The target was 2-C-methyl-D-erythritol 2,4-cyclodiphosphate synthase, a bacterial enzyme that helps make isoprenoid precursors. The site lay across a set of beta strands and the neighboring helices and loops, with a mix of hydrophobic, polar and charged side chains.

Target sequence: MKKIRIGQGFDIHQLAAGRELVIGGVTIPYEKGLLGHSDADVLLHALCDALLGAAALGDIGKHFSDTDARYKDIDSRKLVCKVHRLLAETGYRVVNIDATIIAQAPKMAPHISGMIANIAQDLAMPAGNINIKAKTAEKLGAVGRGEGIVAEVVCLIANSDEGEAQP

The starting design was a 66-residue minibinder with two helices: NPESENEAMIGLLAEAIEYYDERIASFEALAREVDDEDIVAQIRRVIAKMREQRAEAQAELDRRRQ

Structure prediction before any mutation:
């Protein structure tokens, strides 16, 4: 029987000087970047949480601890690839992704297609099954003051019940 | 500046908590609309995860305000 499973992920990172801004695997020109142990890619972290949650495998912190030197400064696309392998090993495939980035600045729109391409490649899925939206915080609150960026991801996964043998 | 970075994170955590509250309410409403028991069970699992994440955010917020 084919089962559809829902996953949701949310992440927030503080903006600070002296860091590159990486979102969805895209380096975005800006005067600040996101703080974190890895490259602090808020979108890819939320994506990993959503996928792991959908598969009932916990969260990103359980799999990629902030105290593990292997993940210091790691490119978060590598984390996405590892999560994809975990899903495949557990018998799941990714069906679709709907994501939201909340950032007052910089503008995300010019970079969204690159983010989609990176995620599609890393999850081996059609780009047409990935949607990314960007919204401002209307200059309200900490995000509206440019102090941080939020990402949310909702995903569907499904059993790979076509009887496919996995190599 | 550690103090201004702490104040920024306090604000961001408070916004995250409001976000979780809104999404939990939306998913609870969706669960009442869906007839398929398997899908309702998946929605409730997502709600439970969001409640855990909200609790973690609240605990971190409380620590930073001390």
């Amino acid at each position: 029987m084919k089962k559809i499973r829902i996953g949701q992920g949310f992440d927030i990172h503080q903006l600070a000087a002296g860091r590159e801004l990486v979102i969805g695997g895209v380096t975005i020109p800006y005067e600040k970047g996101l703080l974190g142990h890895s490259d602090a890619d808020v979108l890819l972290h939320a994506l990993c949480d959503a996928l792991l949650g959908a598969a009932a495998l916990g969260d990103i912190g359980k799999h990629f601890s902030d105290t593990d030197a292997r993940y210091k400064d790691i490119d978060s696309r590598k984390l996405v690839c590892k999560v994809h392998r975990l899903l495949a090993e557990t018998g799941y495939r990714v069906v679709n992704i709907d994501a939201t980035i909340i950032a007052q600045a910089p503008k995300m729109a010019p970079h969204i297609s690159g983010m989609i391409a990176n995620i599609a490649q890393d999850l081996a899925m059609p780009a047409g099954n990935i949607n990314i939206k960007a919204k401002t915080a209307e200059k309200l609150g900490a995000v509206g003051r440019g102090e941080g960026i939020v990402a949310e991801v909702v995903c569907l996964i499904a059993n790979s019940d076509e009887g496919e043998a996995q190599p | 500046n550690p103090e201004s970075e702490n104040e920024a994170m306090i604000g961001l955590l408070a916004e995250a908590i409001e976000y979780y509250d809104e999404r939990i309410a939306s998913f609870e409403a969706l669960a009442r609309e869906v007839d398929d028991e398997d899908i309702v069970a998946q929605i409730r699992r997502v709600i439970a995860k969001m409640r855990e994440q909200r609790a973690e955010a609240q605990a971190e917020l409380d620590r930073r305000r001390q």

All structures and binding outcomes here were computed rather than measured. Each step mutated the parent sequence, meaning the best design so far, and was judged against it.

## Step 1: Y19A

Tyr19, on the binder's first helix, rested against target Phe10. With alanine there, predicted binding was weaker than the parent's. No reliable complex emerged, so it is only an inference that this parent depended on contact between the rings.

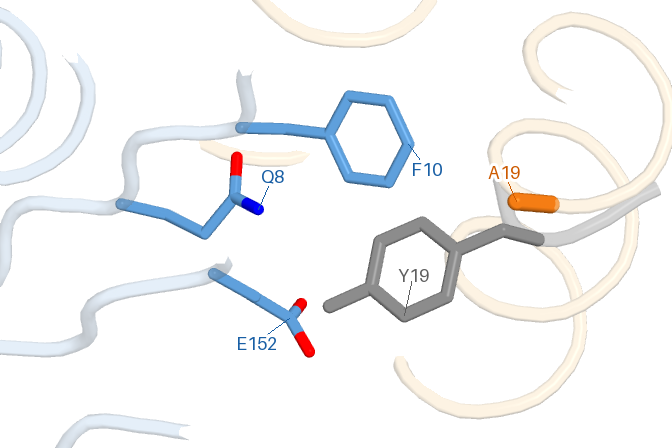
Y19A with target Gln8, Phe10 and Glu152, showing the old side chain in gray, the new in orange and target residues in blue. Each close-up shows one of several predicted models, with close polar atoms joined by dashes; the discussion ignores those that don't recur across predictions.

## Step 2: L13N and E15K

Binder Leu13 had no consistent target contact, while Glu15 lay against target Gly141 and Ala142 and hydrogen-bonded to the backbone of Ala142 and Val143. Predicted recognition was poorer in the double mutant. It could not be placed confidently on the target, and either mutation could have been responsible.

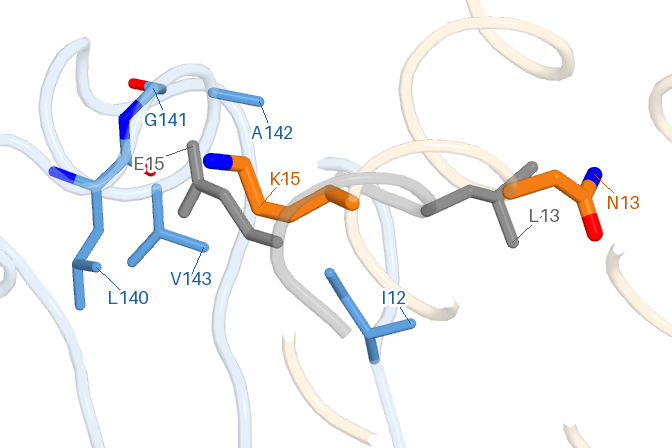
E15K and L13N with target Gly141, Ala142 and Val143.

## Step 3: L12Y and Y20A

Binder Leu12 nestled among target Ile12, Gln14, Ala142, Glu147 and Gly148, and binder Tyr20 touched target Phe10. The pair was predicted to reduce binding sharply, and gave no trustworthy pose. Tyrosine may have crowded the leucine's niche, or alanine may have left Phe10 less covered.

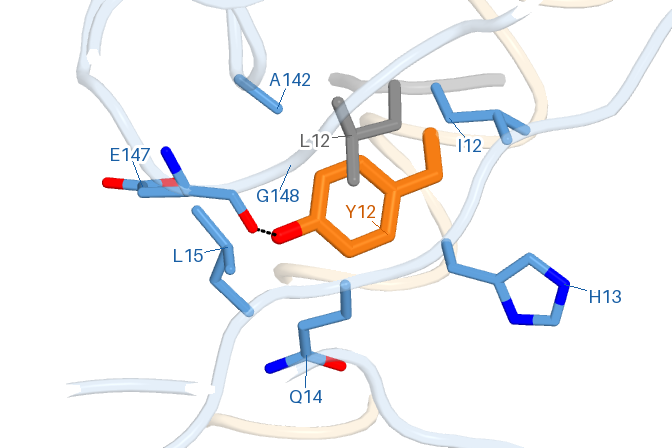
L12Y with target Ile12, Gln14, Ala142 and Glu147.

## Step 4: Q42S

Gln42, on the binder's second helix, leaned on target Arg5 and Ile6. Modelled binding was stronger with serine, and Q42S entered the parent sequence. Ser42 hydrogen-bonded to the backbone of target Ile6, suggesting that a short hydroxyl side chain suited this strand.

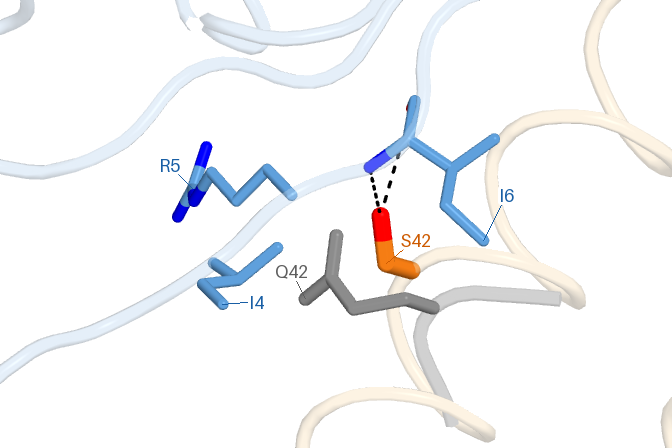
Q42S with target Ile4, Arg5 and Ile6.

## Step 5: M50N

Further along that helix, binder Met50 lay against target Gln8. Predicted recognition improved with asparagine, which was kept. Asn50 hydrogen-bonded to Gln8, probably a better match for an amide than methionine's nonpolar surface. Elsewhere, binder Met9 met target Gln14, and binder Glu52 came near the similarly charged target Asp59.

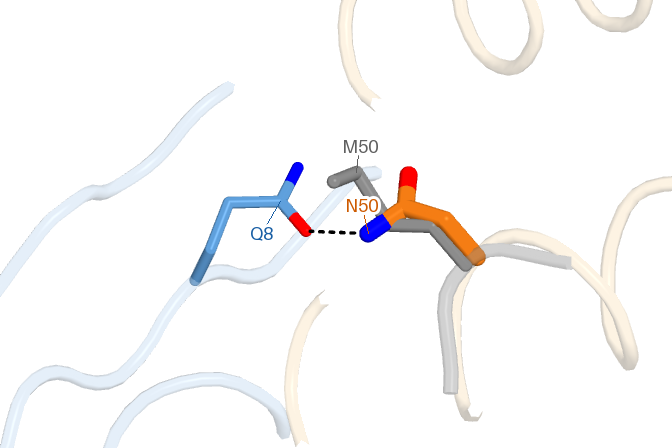
M50N with target Gln8.

## Step 6: Y19Q, R45Y and N50S

Binder Tyr19 touched target Phe10, Arg45 sat against target Ala56 near the positive Arg5, and Asn50 bonded to target Gln8. Together, the mutations were predicted to reduce binding greatly.

Binder Tyr45 met target Gly53 and Ala56 and hydrogen-bonded to the Gly58 backbone, while Gln19 still reached target Phe10. However, binder Ser50 only grazed target Gln8, and binder Val46 lost touch with it. Losses around Gln8 may have outweighed the gains.

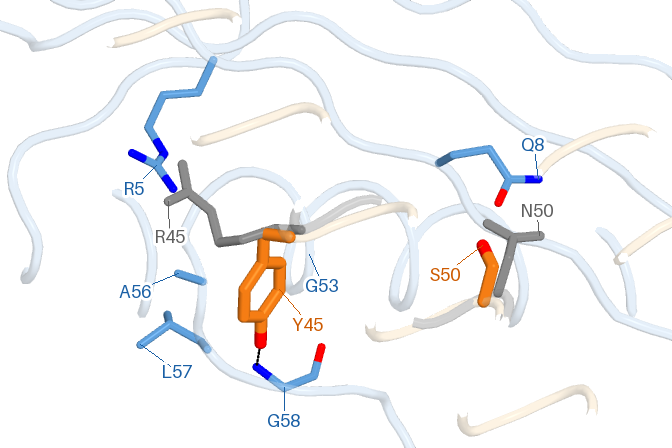
R45Y and N50S with target Arg5, Gln8, Gly53, Ala56 and Gly58.

## Step 7: F27Y, V46I and E52R

Binder Phe27 touched target Gln8, Val46 touched target Ile6 and Gln8, and Glu52 sat near target Asp59. Computed binding was stronger than the parent's, and all three mutations were carried forward.

Binder Arg52 turned a likely repulsion into a salt bridge with Asp59. The larger Ile46 also reached target Gly7, while Tyr27 only brushed target Gln8 and Val154. Binder Tyr19 and Lys49 gained hydrogen bonds to target Glu152 and Gln8, respectively. The charge reversal plausibly helped, but it was not tested alone.

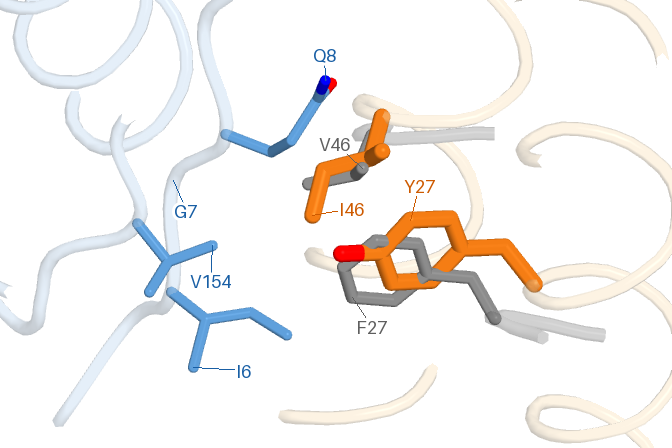
V46I and F27Y with target Ile6, Gly7, Gln8 and Val154.

## Step 8: Y19T and N50S

Binder Tyr19 now hydrogen-bonded to target Gln8 and Glu152 besides touching Phe10, and binder Asn50 also bonded to Gln8. Predicted recognition was far poorer in this variant. Thr19 kept only the Phe10 contact, Ser50 scarcely reached Gln8, and binder Lys49 lost its bond to that side chain. As in step 6, shorter residues seemed to loosen the hold on Gln8.

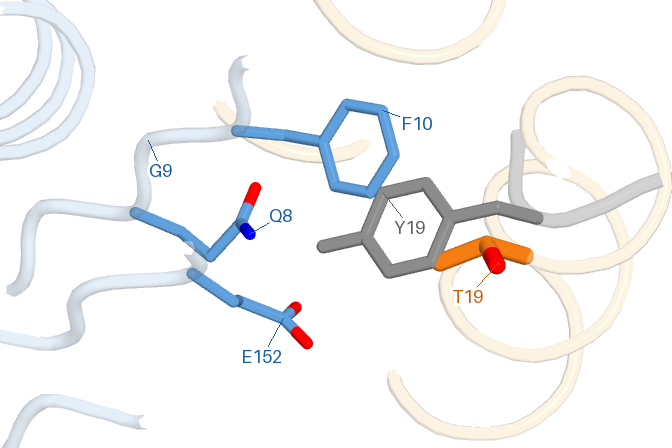
Y19T with target Gln8, Phe10 and Glu152.

## Step 9: E5N

Near the binder's N terminus, Glu5 used its backbone to hydrogen-bond to target Gln14. The mutation had little predicted effect and was not kept. Asn5 retained that bond and added a side-chain bond to Gln14, perhaps worth little in competition with water.

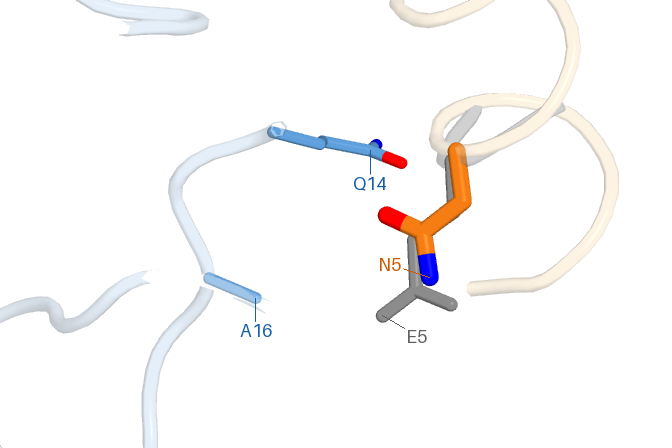
E5N with target Gln14 and Ala16.

## Step 10: K49I

Binder Lys49 hydrogen-bonded to the backbone and side chain of target Gln8, formed a salt bridge with target Asp49 and touched Asp59. Modelled binding was weaker with isoleucine. Ile49 merely skimmed target Gly53 and Gly58, probably lacking both the reach and the charge that this spot favored.

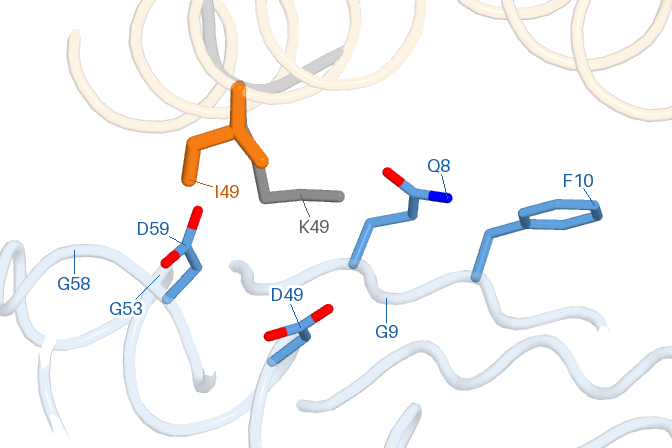
K49I with target Gln8, Asp49, Gly53, Gly58 and Asp59.

## Step 11: K49Q and N50I

Binder Lys49 linked target Gln8 and Asp49, while Asn50 bonded to Gln8. Predicted recognition was poorer with both replaced. Gln49 kept only the bond to the Gln8 backbone, and Ile50 touched Gln8 without bonding. Binder Arg52 lost its salt bridge, and binder Gln53 traded a hydrogen bond to target Asp49 for one to the Phe10 backbone. Letting go of the aspartates may explain the decline.

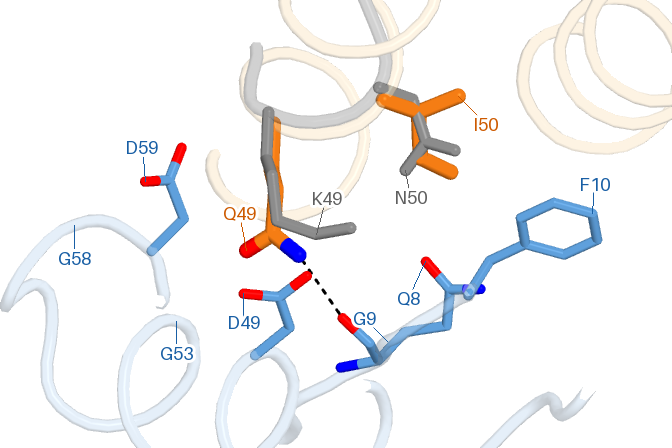
K49Q and N50I with target Gln8, Phe10, Asp49 and Asp59.

## Step 12: Y19H, N50L and Q53E

Binder Tyr19 engaged target Gln8, Phe10 and Glu152, while Asn50 and Gln53 bonded to target Gln8 and Asp49, respectively. The combination was predicted to reduce binding. His19 held on to Phe10 and Glu152 but not Gln8, Leu50 hardly met Gln8, and Glu53 put a negative charge beside Asp49. Both lost hydrogen bonds and repulsion could have contributed.

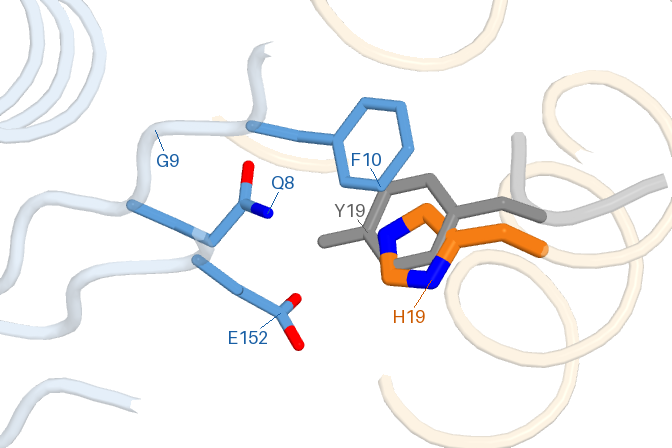
Y19H with target Gln8, Phe10 and Glu152.

## Step 13: E15Y and Q53R

Binder Glu15 touched target Gly141 and Ala142, bonding to the latter's backbone, and Gln53 bonded to target Asp49. Computed binding was stronger, and both mutations joined the parent sequence.

Tyr15 settled on a hydrophobic patch formed by target Phe10, Ile12, Val143 and Val150. Arg53 made salt bridges with target Asp49 and Asp59, although binder Lys49 lost its Asp59 contact and its bond to the Gln8 side chain. Better burial, charge pairing or both could account for the gain.

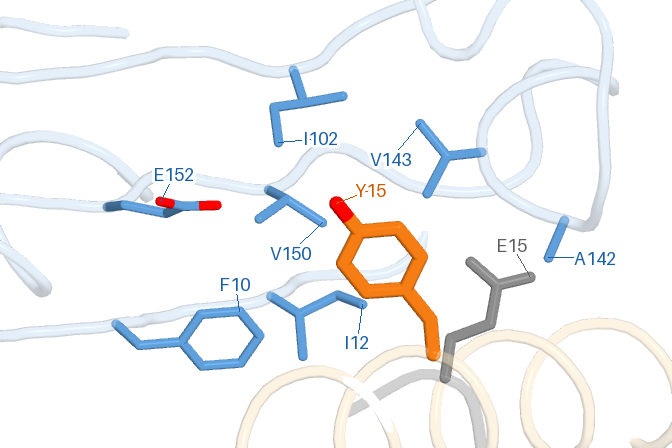
E15Y with target Phe10, Ile12, Val143 and Val150.

## Step 14: Y19A

In this parent sequence, binder Tyr19 bonded to target Gln8 and lay against Phe10 and Glu152. Predicted recognition was about equal with alanine, and the tyrosine stayed. Ala19 still touched Phe10, while binder Tyr15 lost contact with target Ile12. The same mutation had hurt in step 1, so the intervening changes, perhaps including Tyr15 on Phe10, had apparently made this ring less necessary.

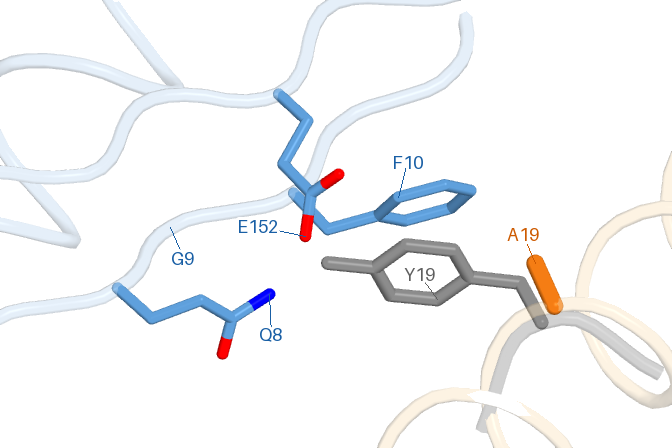
Y19A with target Gln8, Gly9, Phe10 and Glu152.

## Step 15: A8I, Y15D and A25G

Binder Ala8 touched target Glu147, Tyr15 covered the hydrophobic patch, and Ala25 had no regular target contact. The mutations left predicted binding roughly unchanged and were not kept.

Ile8 additionally reached target Gln14, and Gly25 stayed off the interface. Asp15 bonded to the backbone of target Ala142 and Val143, as the original glutamate had. Binder Glu5 lost its bond to Gln14. Gains and losses may have cancelled, or position 15 may have accepted either kind of contact.

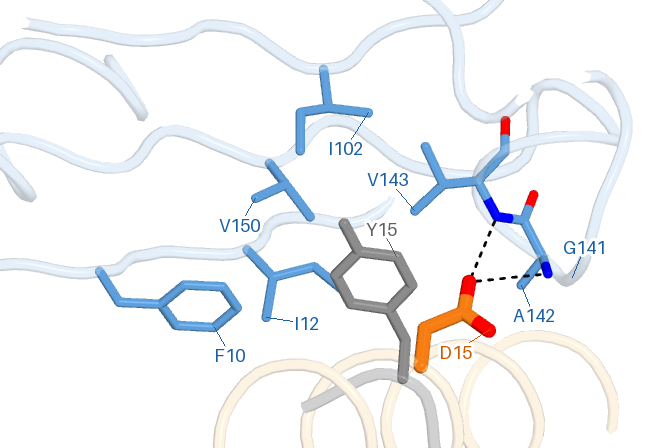
Y15D with target Phe10, Ile12, Gly141, Ala142 and Val143.

## Step 16: R63M

Arg63, near the binder's C terminus, had no lasting contact with the target. Modelled binding with methionine was on par with that of the parent sequence, which was retained. Met63 also stayed clear, which likely explains the tolerance.

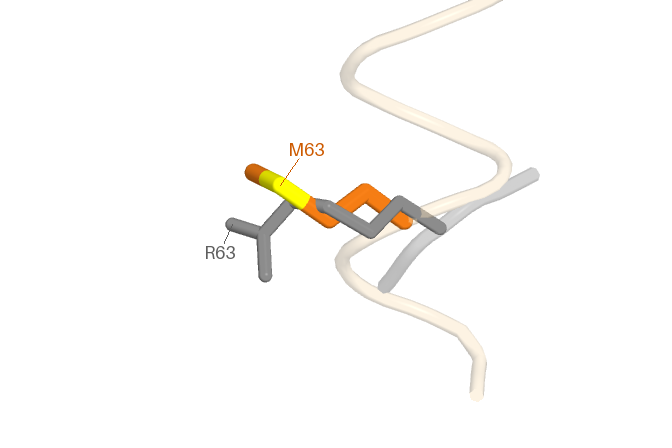
R63M, with no target residue near enough to draw.

## Step 17: E22Y

Glu22, on the binder's first helix, did not consistently touch the target. Predicted recognition was essentially the same with tyrosine, and the mutation was dropped. Tyr22 found no partner either, so its ring presumably had nothing to add.

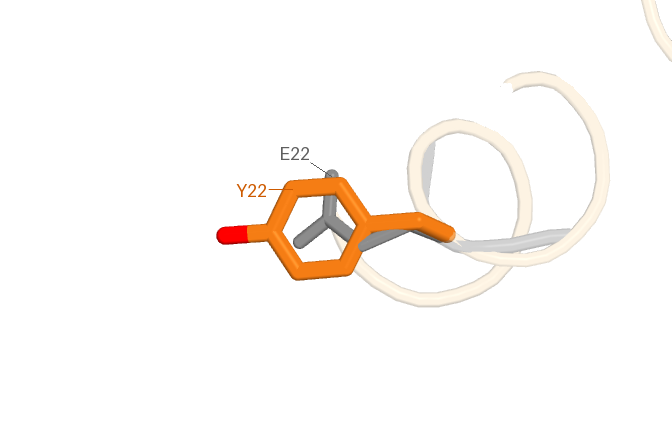
E22Y, with no target residue close enough to show.

## What this target wants

The best design came from step 13 and carried E15Y, F27Y, Q42S, V46I, M50N, E52R and Q53R. It had a confidently modelled interface and was predicted to bind far better than the starting design.

Final sequence: NPESENEAMIGLLAYAIEYYDERIASYEALAREVDDEDIVASIRRIIAKNRRRRAEAQAELDRRRQ

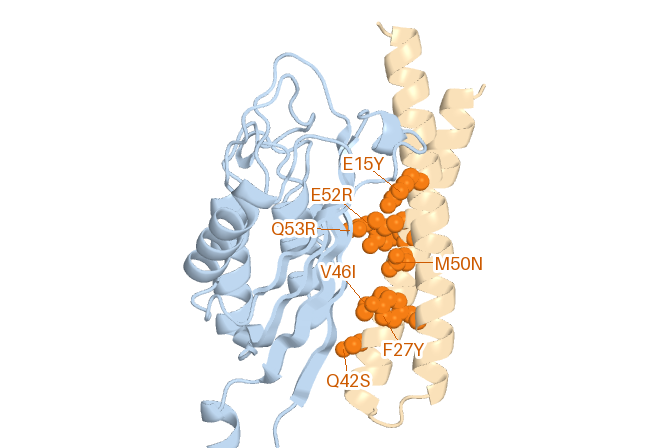
The final complex, with the target in pale blue, the binder in pale orange and side chains that differ from the start as orange spheres.

On the binder's first helix, the predictions favored hydrophobic cover for the area around target Phe10 and Ile12, supplied by Leu12, Ala16 and tyrosines at 15, 19 and 20. Binder Arg23 paired with target Glu152 alongside. The improved interface tolerated alanine at 19, or aspartate at 15 in company with other mutations.

On the second helix, they favored closely matched polar chemistry: a small hydroxyl at 42 for the target's Ile6 backbone and an amide at 50 for target Gln8, with nonpolar Ile46 between them. Long, positive side chains at binder positions 49, 52 and 53 complemented target Asp49 and Asp59.

The predictions argued against replacing binder Lys49 with a neutral residue. They also disfavored combinations that removed Asn50, placed an acid at 53, paired Lys15 with Asn13, or enlarged Leu12 while trimming Tyr20. The mutations at binder positions 22 and 63, outside the interface, offered no predicted gain.